Substitutions in an antibody Fv designed against an EthD domain-containing protein

The target was a bacterial EthD domain-containing protein: MYRLIVCYGHPDSRTAFDQYYHSTHRPLADKIPGVRQWHAGKCTTPDGSKPPYYLVAELVFDSKHAMEAGLASPEGQAAAADIDNFATGGVTMLITDDWTTADSRESR

The starting Fv, numbered sequentially along each chain, was: VH: QVQLVQSGAEVKKPGASVKVSCKAFGYTYTFSQFHWVRQAPGQGLEWVGWIESFIGAARYAQKFQGRVTMTRDTSISTAYMELSRLRSDDTAVYYCARNEFGRGPGFQSWGQGTMVTVSS VL: DIQMTQSPSSVSASVGDRVTIACQASQYINIKLNWYQQRPGKAPQLLIYKASNLYSGVPSRFSGSGSGTDFTLTINSLQPEDFATYYCQQNLDLIYTFGGGTKLEIK

Structure prediction before any mutation:
Amino acid sequence: MYRLIVCYGHPDSRTAFDQYYHSTHRPLADKIPGVRQWHAGKCTTPDGSKPPYYLVAELVFDSKHAMEAGLASPEGQAAAADIDNFATGGVTMLITDDWTTADSRESR
Amino acid sequence: QVQLVQSGAEVKKPGASVKVSCKAFGYTYTFSQFHWVRQAPGQGLEWVGWIESFIGAARYAQKFQGRVTMTRDTSISTAYMELSRLRSDDTAVYYCARNEFGRGPGFQSWGQGTMVTVSS
Amino acid sequence: DIQMTQSPSSVSASVGDRVTIACQASQYINIKLNWYQQRPGKAPQLLIYKASNLYSGVPSRFSGSGSGTDFTLTINSLQPEDFATYYCQQNLDLIYTFGGGTKLEIK
């Protein structure tokens, strides 16, 4: 599984961020082709200190090719550009390929 | 703070191609677009197209469809614009600029410009 | 493509004057409009994004207003460094279009 990890910084207004994310951004992101699962959660830390990110979202794809096709689509590009409308604390994007500990002689 | 440094001036004949590079310094791991904007002598700004940094999706202004190709090399944080079948009216300063999504819309960083002169 | 019309094409003004520059889109663009300043021999610089938001480091004498199709850049109390060319730019649907520019000259 290939995962796009979207880390949002702390916004100028939590209320404005949350309202826009739910009412506008999520419906746009739901149109991205090839997304198998979509997860998002507010961040905390084990000791209660301020986390480095406000919200982390995860988009799960079957493959690298599926992720690239979804992101290159008009829907994917529109969802990415929409980030500028609410993400006043900035955004960091990471890609993860599901890692295995199996030795090189055999896949799982 | 992203800084953009472009390749040097080019002198070309009509019918040739030119490839301009734009290297980013201070690059972050974010979804961003490299834009190309040209300005003919004494004229206004004209958008040529963008390539986004993440997967290399690109979009061109209709005027340049079929003559422009934008590419990037993420290993050296560099974007390229190649313009083919050059004409004298392609003489312009070619700027690269970046939009980093999550930092507001618009082009926050600009290169110094590359003069491309097309003459016989 | 969406066309952007700026007016006036040039304006002469004195230090301390208030100047207003207009920009009109050929169709509805909501607030997806940005303003740039270009000093002679320099690359453009972002002034305003989303019609009215000052970019970081831009003096408060600059302001933007408008939505839909009609937009205005206002410069209060002109300074010597403000004599430049100003461009609007729309960014609807990931296609970008600049206005023709407004040259602000010293009177």

Every structure and outcome here reflects a computed view of the interface, and none was measured at the bench.

Step 1 paired heavy E52T in CDR-H2 with heavy F101Y in CDR-H3. The glutamate had only grazed target Gln77, while the phenylalanine lay against Ala80 and Ala81 on a target helix. The variant ranked far lower than its parent, the starting design, and could not be placed reliably on the target. Alanine side chains offer a tyrosine hydroxyl no partner, which may have contributed.

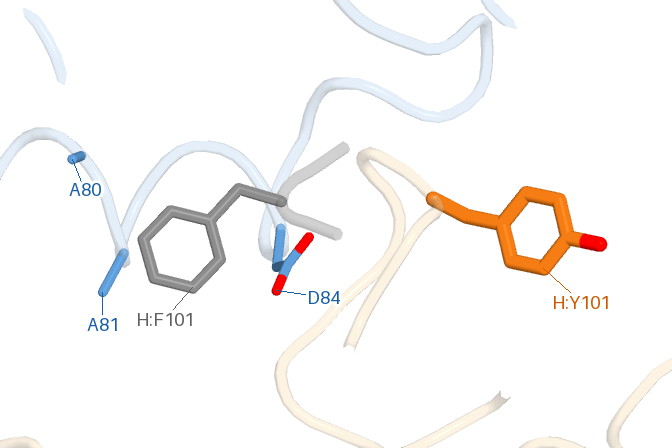
Heavy F101Y is shown with target Ala80, Ala81 and Asp84, with the old side chain in gray, the new one in orange and the target residues in blue. These views use one predicted model apiece and draw its polar contacts as dashes; the text follows the consensus of the predictions, so the two can differ.

Step 2 made heavy Y29S in CDR-H1 and heavy P105K in CDR-H3. The tyrosine had formed a backbone-to-backbone hydrogen bond with Met93 on a target strand, and the proline brushed target Asp84. This design came out far behind in the prediction, with no settled binding mode. Serine can make the same backbone bond, so the cost may have lain in removing rings that helped shape the loops.

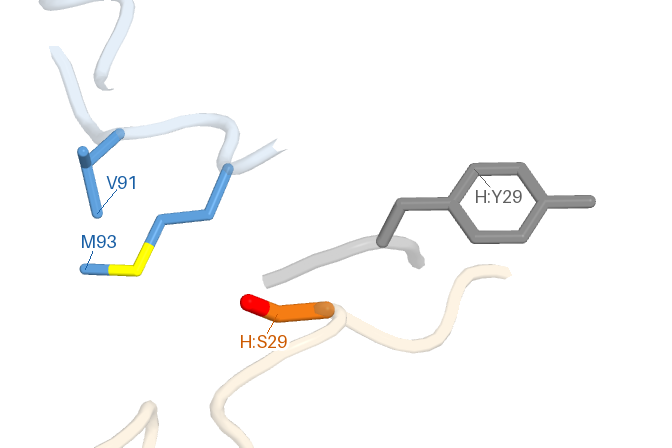
Heavy Y29S is shown with target Val91 and Met93.

Step 3 combined heavy F31V and R103K. The CDR-H1 phenylalanine had rested on target Ala80 and Met93, and the CDR-H3 arginine bonded to target Asp84 through its backbone. The pair underperformed in silico and left the placement uncertain. Valine was perhaps too short to bridge helix and strand, although the lysine could also have been responsible.

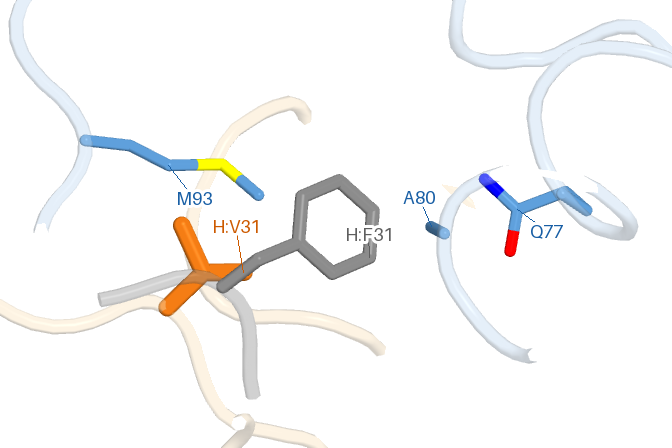
Heavy F31V appears beside target Gln77, Ala80 and Met93.

In step 4 the substitutions were heavy F54E and G102V. The CDR-H2 phenylalanine had covered target Leu4, Leu71 and Ile95, and the glycine backbone hydrogen-bonded to target Asp84. The result ranked far lower, and no convincing complex emerged. A carboxylate on a hydrophobic patch and a branched side chain in a glycine turn were both plausible liabilities.

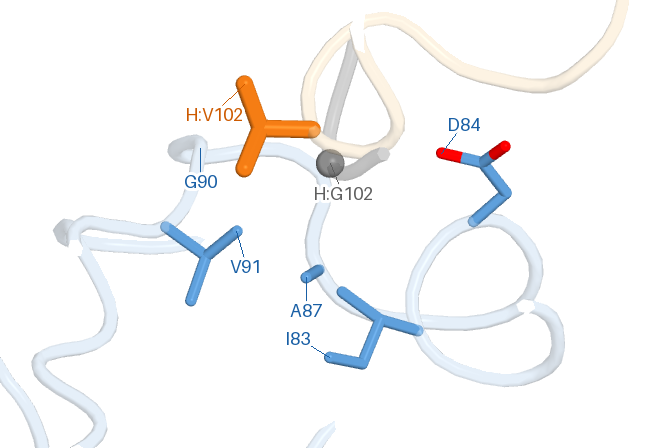
Heavy G102V is drawn with target Ile83, Asp84, Ala87, Gly90 and Val91.

Step 5 introduced heavy F101M and G104D, replacing the ring on target Ala80 and Ala81 and another glycine whose backbone bonded to target Asp84. It underperformed the parent by a wide margin in silico. Its contacts could not be assigned with confidence, but an aspartate so near target Asp84 would be expected to repel it.

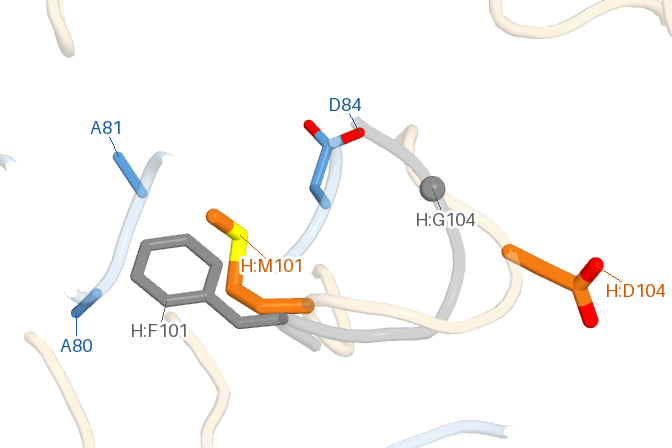
Heavy F101M and G104D are shown with target Ala80, Ala81 and Asp84.

Step 6 brought together heavy T30M, F101N and P105T. The threonine had skimmed target Val91 and Met93, the phenylalanine covered target Ala80 and Ala81, and the proline just reached target Asp84. The variant came out behind in the prediction, without a dependable pose. Polar asparagine probably suited the alanine surface poorly, though its effect could not be separated from the other two.

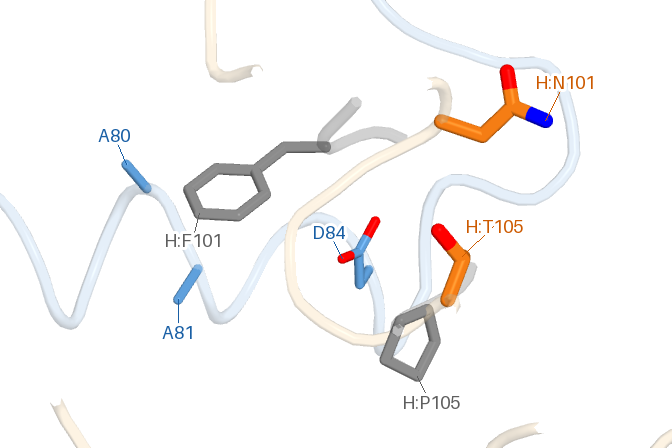
Heavy F101N and P105T appear with target Ala80, Ala81 and Asp84.

Step 7 tried heavy Y29F and P105M, at the backbone link to target Met93 and the glancing contact with target Asp84. It ranked far lower, and its position on the target was unresolved. Keeping an aromatic ring at heavy position 29 was not enough, which suggested that the hydroxyl, the proline's rigidity or both mattered.

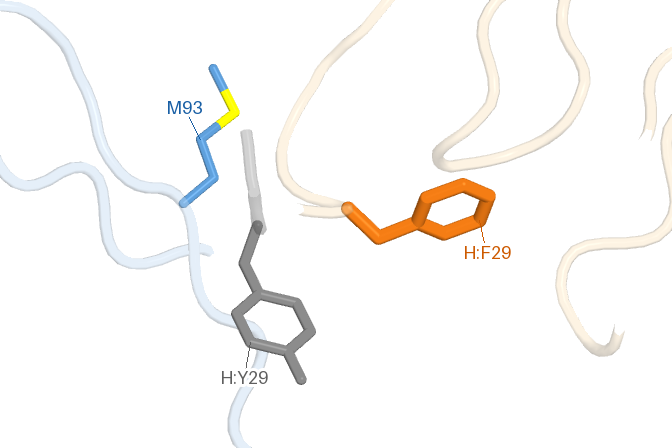
Heavy Y29F is shown beside target Met93.

Step 8 made heavy F54P and F101I. The first ring had lain on target Leu4, Leu71 and Ile95, and the second on target Ala80 and Ala81. This design outperformed the start in silico and became the parent. Heavy Pro54 made no persistent contact, while heavy Ile101 settled against target Ile83, and heavy Phe31 traded target Ala80 for Ile95. A branched, wholly nonpolar side chain may have fitted heavy position 101 better than the earlier choices, though the proline could also have helped by reshaping CDR-H2.

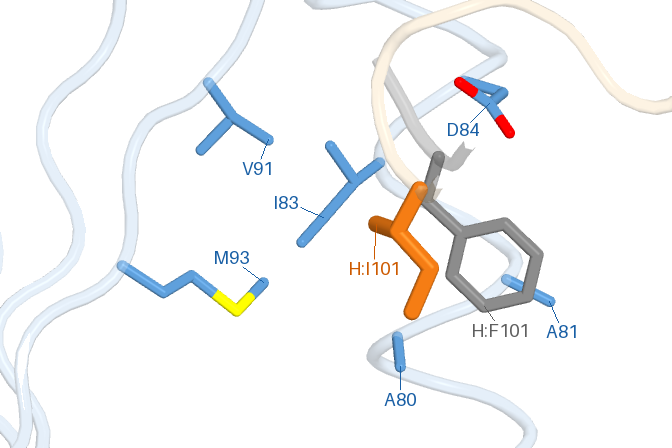
Heavy F101I is drawn with target Ala80, Ala81, Ile83, Asp84, Val91 and Met93.

Step 9 combined heavy Y29F with light L94M in CDR-L3. The tyrosine now leaned on target Thr92 as well as bonding to Met93, and the leucine touched target Gln77 and Ala81. The prediction put the variant far behind the new parent and gave it no reliable pose. A second setback with Y29F raised suspicion about the missing hydroxyl, although the parent's contacts showed no role for it.

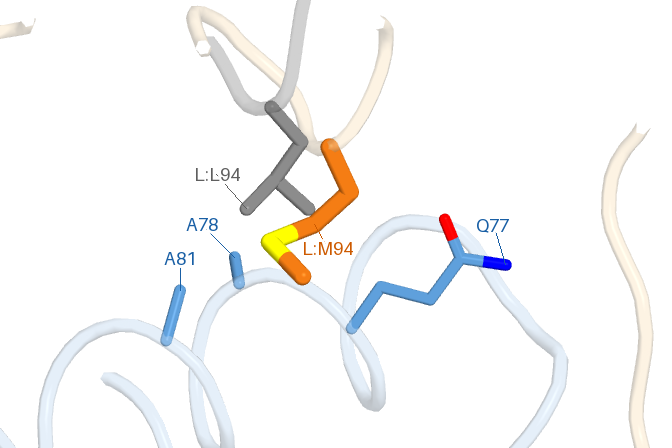
Light L94M appears with target Gln77, Ala78 and Ala81.

Step 10 introduced heavy I101T, heavy G102M and light K32R. The isoleucine had met target Ile83, the glycine backbone bonded to target Asp84, and the CDR-L1 lysine lay at the fringe of target Asn85. The combination ranked far lower and yielded no trustworthy complex. Threonine kept the branching but gave up hydrophobic surface, and methionine may have crowded the turn.

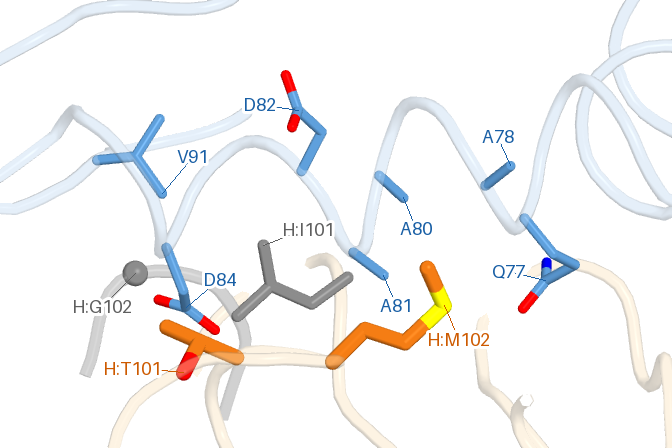
Heavy G102M and I101T are shown with target residues including Ala80, Ala81, Asp84 and Val91.

In step 11, heavy I55V accompanied light K32W. The isoleucine had nestled against Glu68, Leu71 and Ala72 on a target helix, while the lysine scarcely reached target Asn85. This pair underperformed severely in silico, leaving the binding mode unclear. Swapping a flexible amine for a bulky indole was the larger chemical change and seemed the likelier cause.

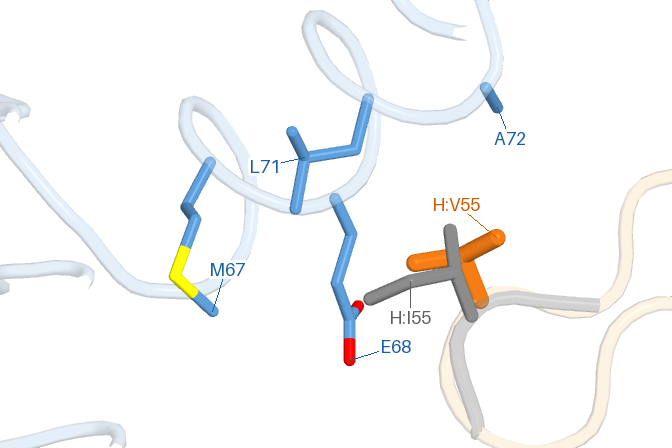
Heavy I55V is drawn with target Met67, Glu68, Leu71 and Ala72.

Step 12 paired heavy A57V with light L94Q. The alanine had contacted target Ala72 and Gln77, and the leucine target Gln77 and Ala81. The design came out ahead in the prediction, and both substitutions were carried forward. Heavy Val57 kept the same partners, perhaps filling the space more fully, while light Gln94 retained only target Ala81. Heavy Trp50 lost its contact with target Gln77, but new hydrogen bonds joined heavy Arg103 to the backbone of target Val91 and light Lys32 to target Asn85. A small shift of the whole Fv may explain the gain, which could not be credited to either substitution alone.

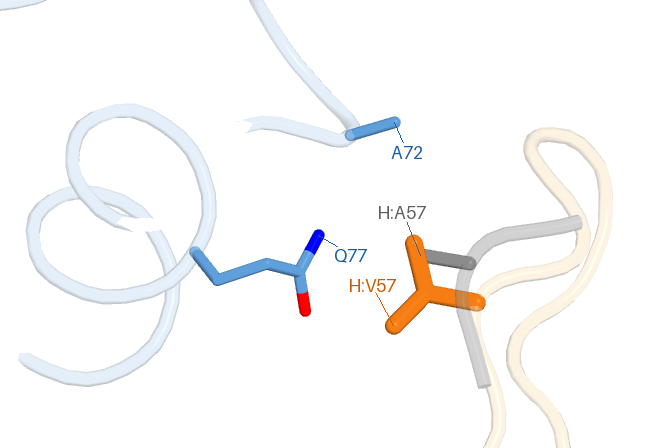
Heavy A57V is shown with target Ala72 and Gln77.

Step 13 made heavy F31W and G102A. In this parent the phenylalanine sat among target Leu71, Met93 and Ile95, and the glycine backbone still bonded to target Asp84. The variant ranked far lower and had no well-defined pose. Both changes added volume, so at least one site probably had little room to spare.

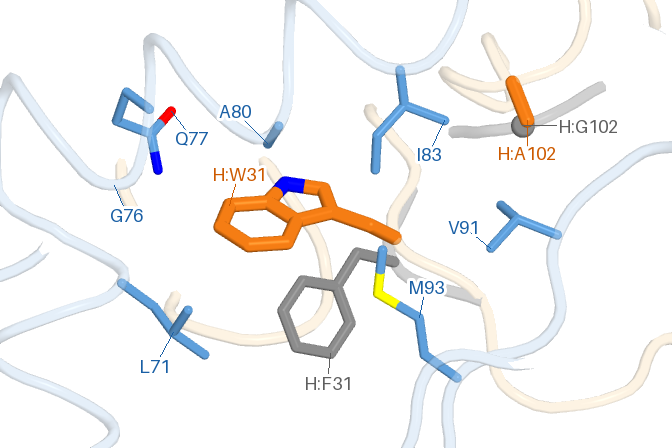
Heavy F31W and G102A appear with target residues including Leu71, Ala80, Ile83, Val91 and Met93.

Step 14 combined heavy E52Q, P54L and I55V, all in CDR-H2. Neither the glutamate nor the proline had a lasting contact, while the isoleucine lay on target Glu68, Leu71 and Ala72. The trio ranked higher and became the parent. Heavy Gln52 hydrogen-bonded to target Gln77, heavy Leu54 reached target Ile95, and heavy Val55 preserved the isoleucine's contacts. Heavy Phe31 left target Ile95 and picked up Leu4 and Ala80. The neutral amide and fuller coverage of the hydrophobic patch plausibly worked together. Valine was tolerated here, which pointed further toward light K32W as the trouble in step 11.

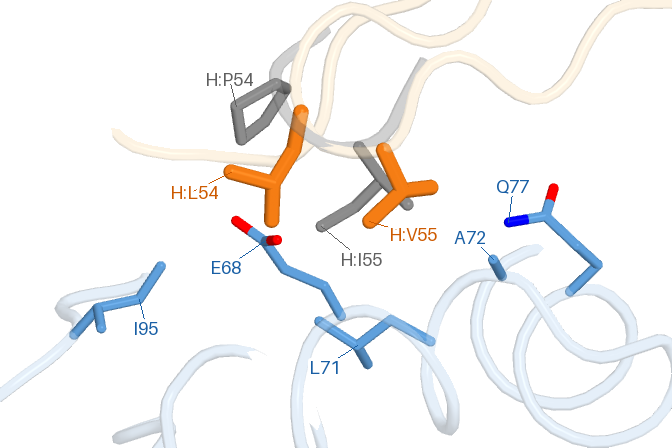
Heavy I55V and P54L are drawn with target Glu68, Leu71, Ala72, Gln77 and Ile95.

Step 15 tried heavy G102R and P105A. Both original residues had engaged target Asp84, the glycine through its backbone and the proline by packing. The design came out far behind in the prediction and could not be positioned with any certainty. As with the other replacements of heavy Gly102, a side chain may have distorted the turn, and losing the proline could have loosened it further.

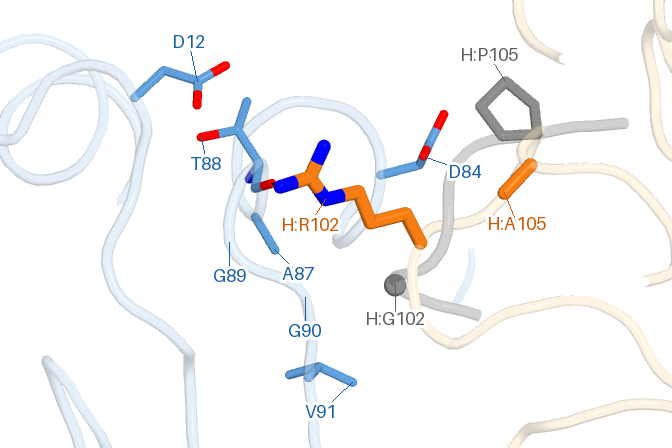
Heavy G102R and P105A are shown with target residues including Asp84, Ala87, Gly90 and Val91.

Step 16 introduced heavy S32Y, Q52D and N99A. Of the original residues, only the glutamine had a consistent contact, its hydrogen bond to target Gln77. The variant greatly underperformed the parent in silico. Heavy Asp52 merely grazed target Gln77, and neither heavy Tyr32 nor Ala99 engaged the target steadily. Heavy Leu54 gained target Leu71 and light Gln94 renewed its contact with target Ala81, but heavy Tyr29 lost its bond to target Met93, and heavy Phe31 lost target Leu4 and Leu71. Aspartate was probably too short, and the other changes may have displaced CDR-H1 from within the Fv.

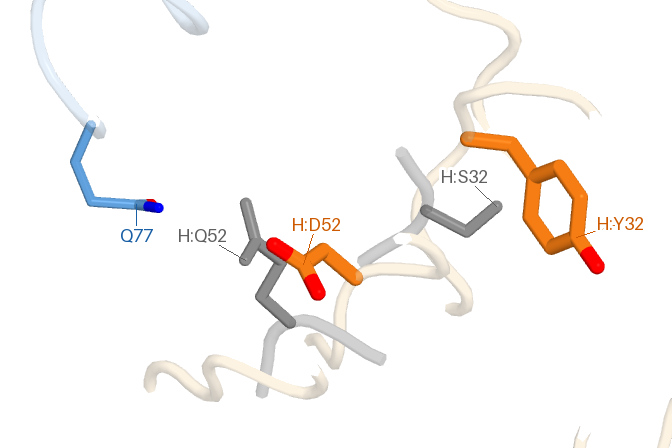
Heavy Q52D and S32Y appear with target Gln77.

The best design overall came from step 14 and ranked far higher than the start. It carried heavy E52Q, F54L, I55V, A57V and F101I, with light L94Q: VH: QVQLVQSGAEVKKPGASVKVSCKAFGYTYTFSQFHWVRQAPGQGLEWVGWIQSLVGVARYAQKFQGRVTMTRDTSISTAYMELSRLRSDDTAVYYCARNEIGRGPGFQSWGQGTMVTVSS VL: DIQMTQSPSSVSASVGDRVTIACQASQYINIKLNWYQQRPGKAPQLLIYKASNLYSGVPSRFSGSGSGTDFTLTINSLQPEDFATYYCQQNLDQIYTFGGGTKLEIK

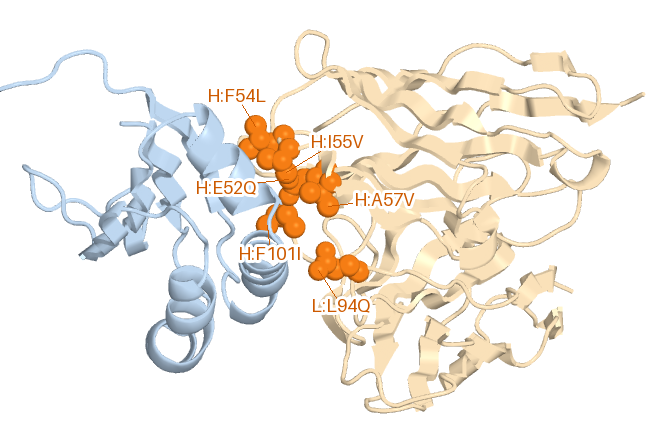
The whole final complex is shown with the target in pale blue, the binder in pale orange and the side chains that differ from the start as orange spheres.

Against this target, the predictions favored a hydrophobic center built from one aromatic ring and several aliphatic side chains. Heavy Phe31 spanned target Leu4, Leu71, Ala80 and Met93, heavy Leu54 covered target Ile95, and heavy Ile101 met target Ile83. Compact valines at heavy positions 55 and 57 suited the target's helical surface at Glu68, Leu71, Ala72 and Gln77.

They also favored well-placed hydrogen bonds around that center. The backbones of heavy Gly102, Arg103 and Gly104 held target Asp84, with heavy Pro105 alongside and light Lys50 bonding to the aspartate's backbone. Heavy Tyr29 paired with the target strand at Met93 and rested on Thr92. Long polar side chains supplied the rest, with heavy Gln52 reaching target Gln77, heavy Arg103 the backbone of target Val91, and light Lys32 target Asn85.

The predictions disfavored every variant that altered heavy Tyr29, heavy Phe31, the heavy stretch from Gly102 to Pro105, or light Lys32. The same held for polar residues at heavy 101, short ones at heavy 52 and an acid at heavy 54. Because substitutions always came in groups, these cautions are inferences, firmest where the pattern recurred, as it did at heavy Gly102 and Pro105.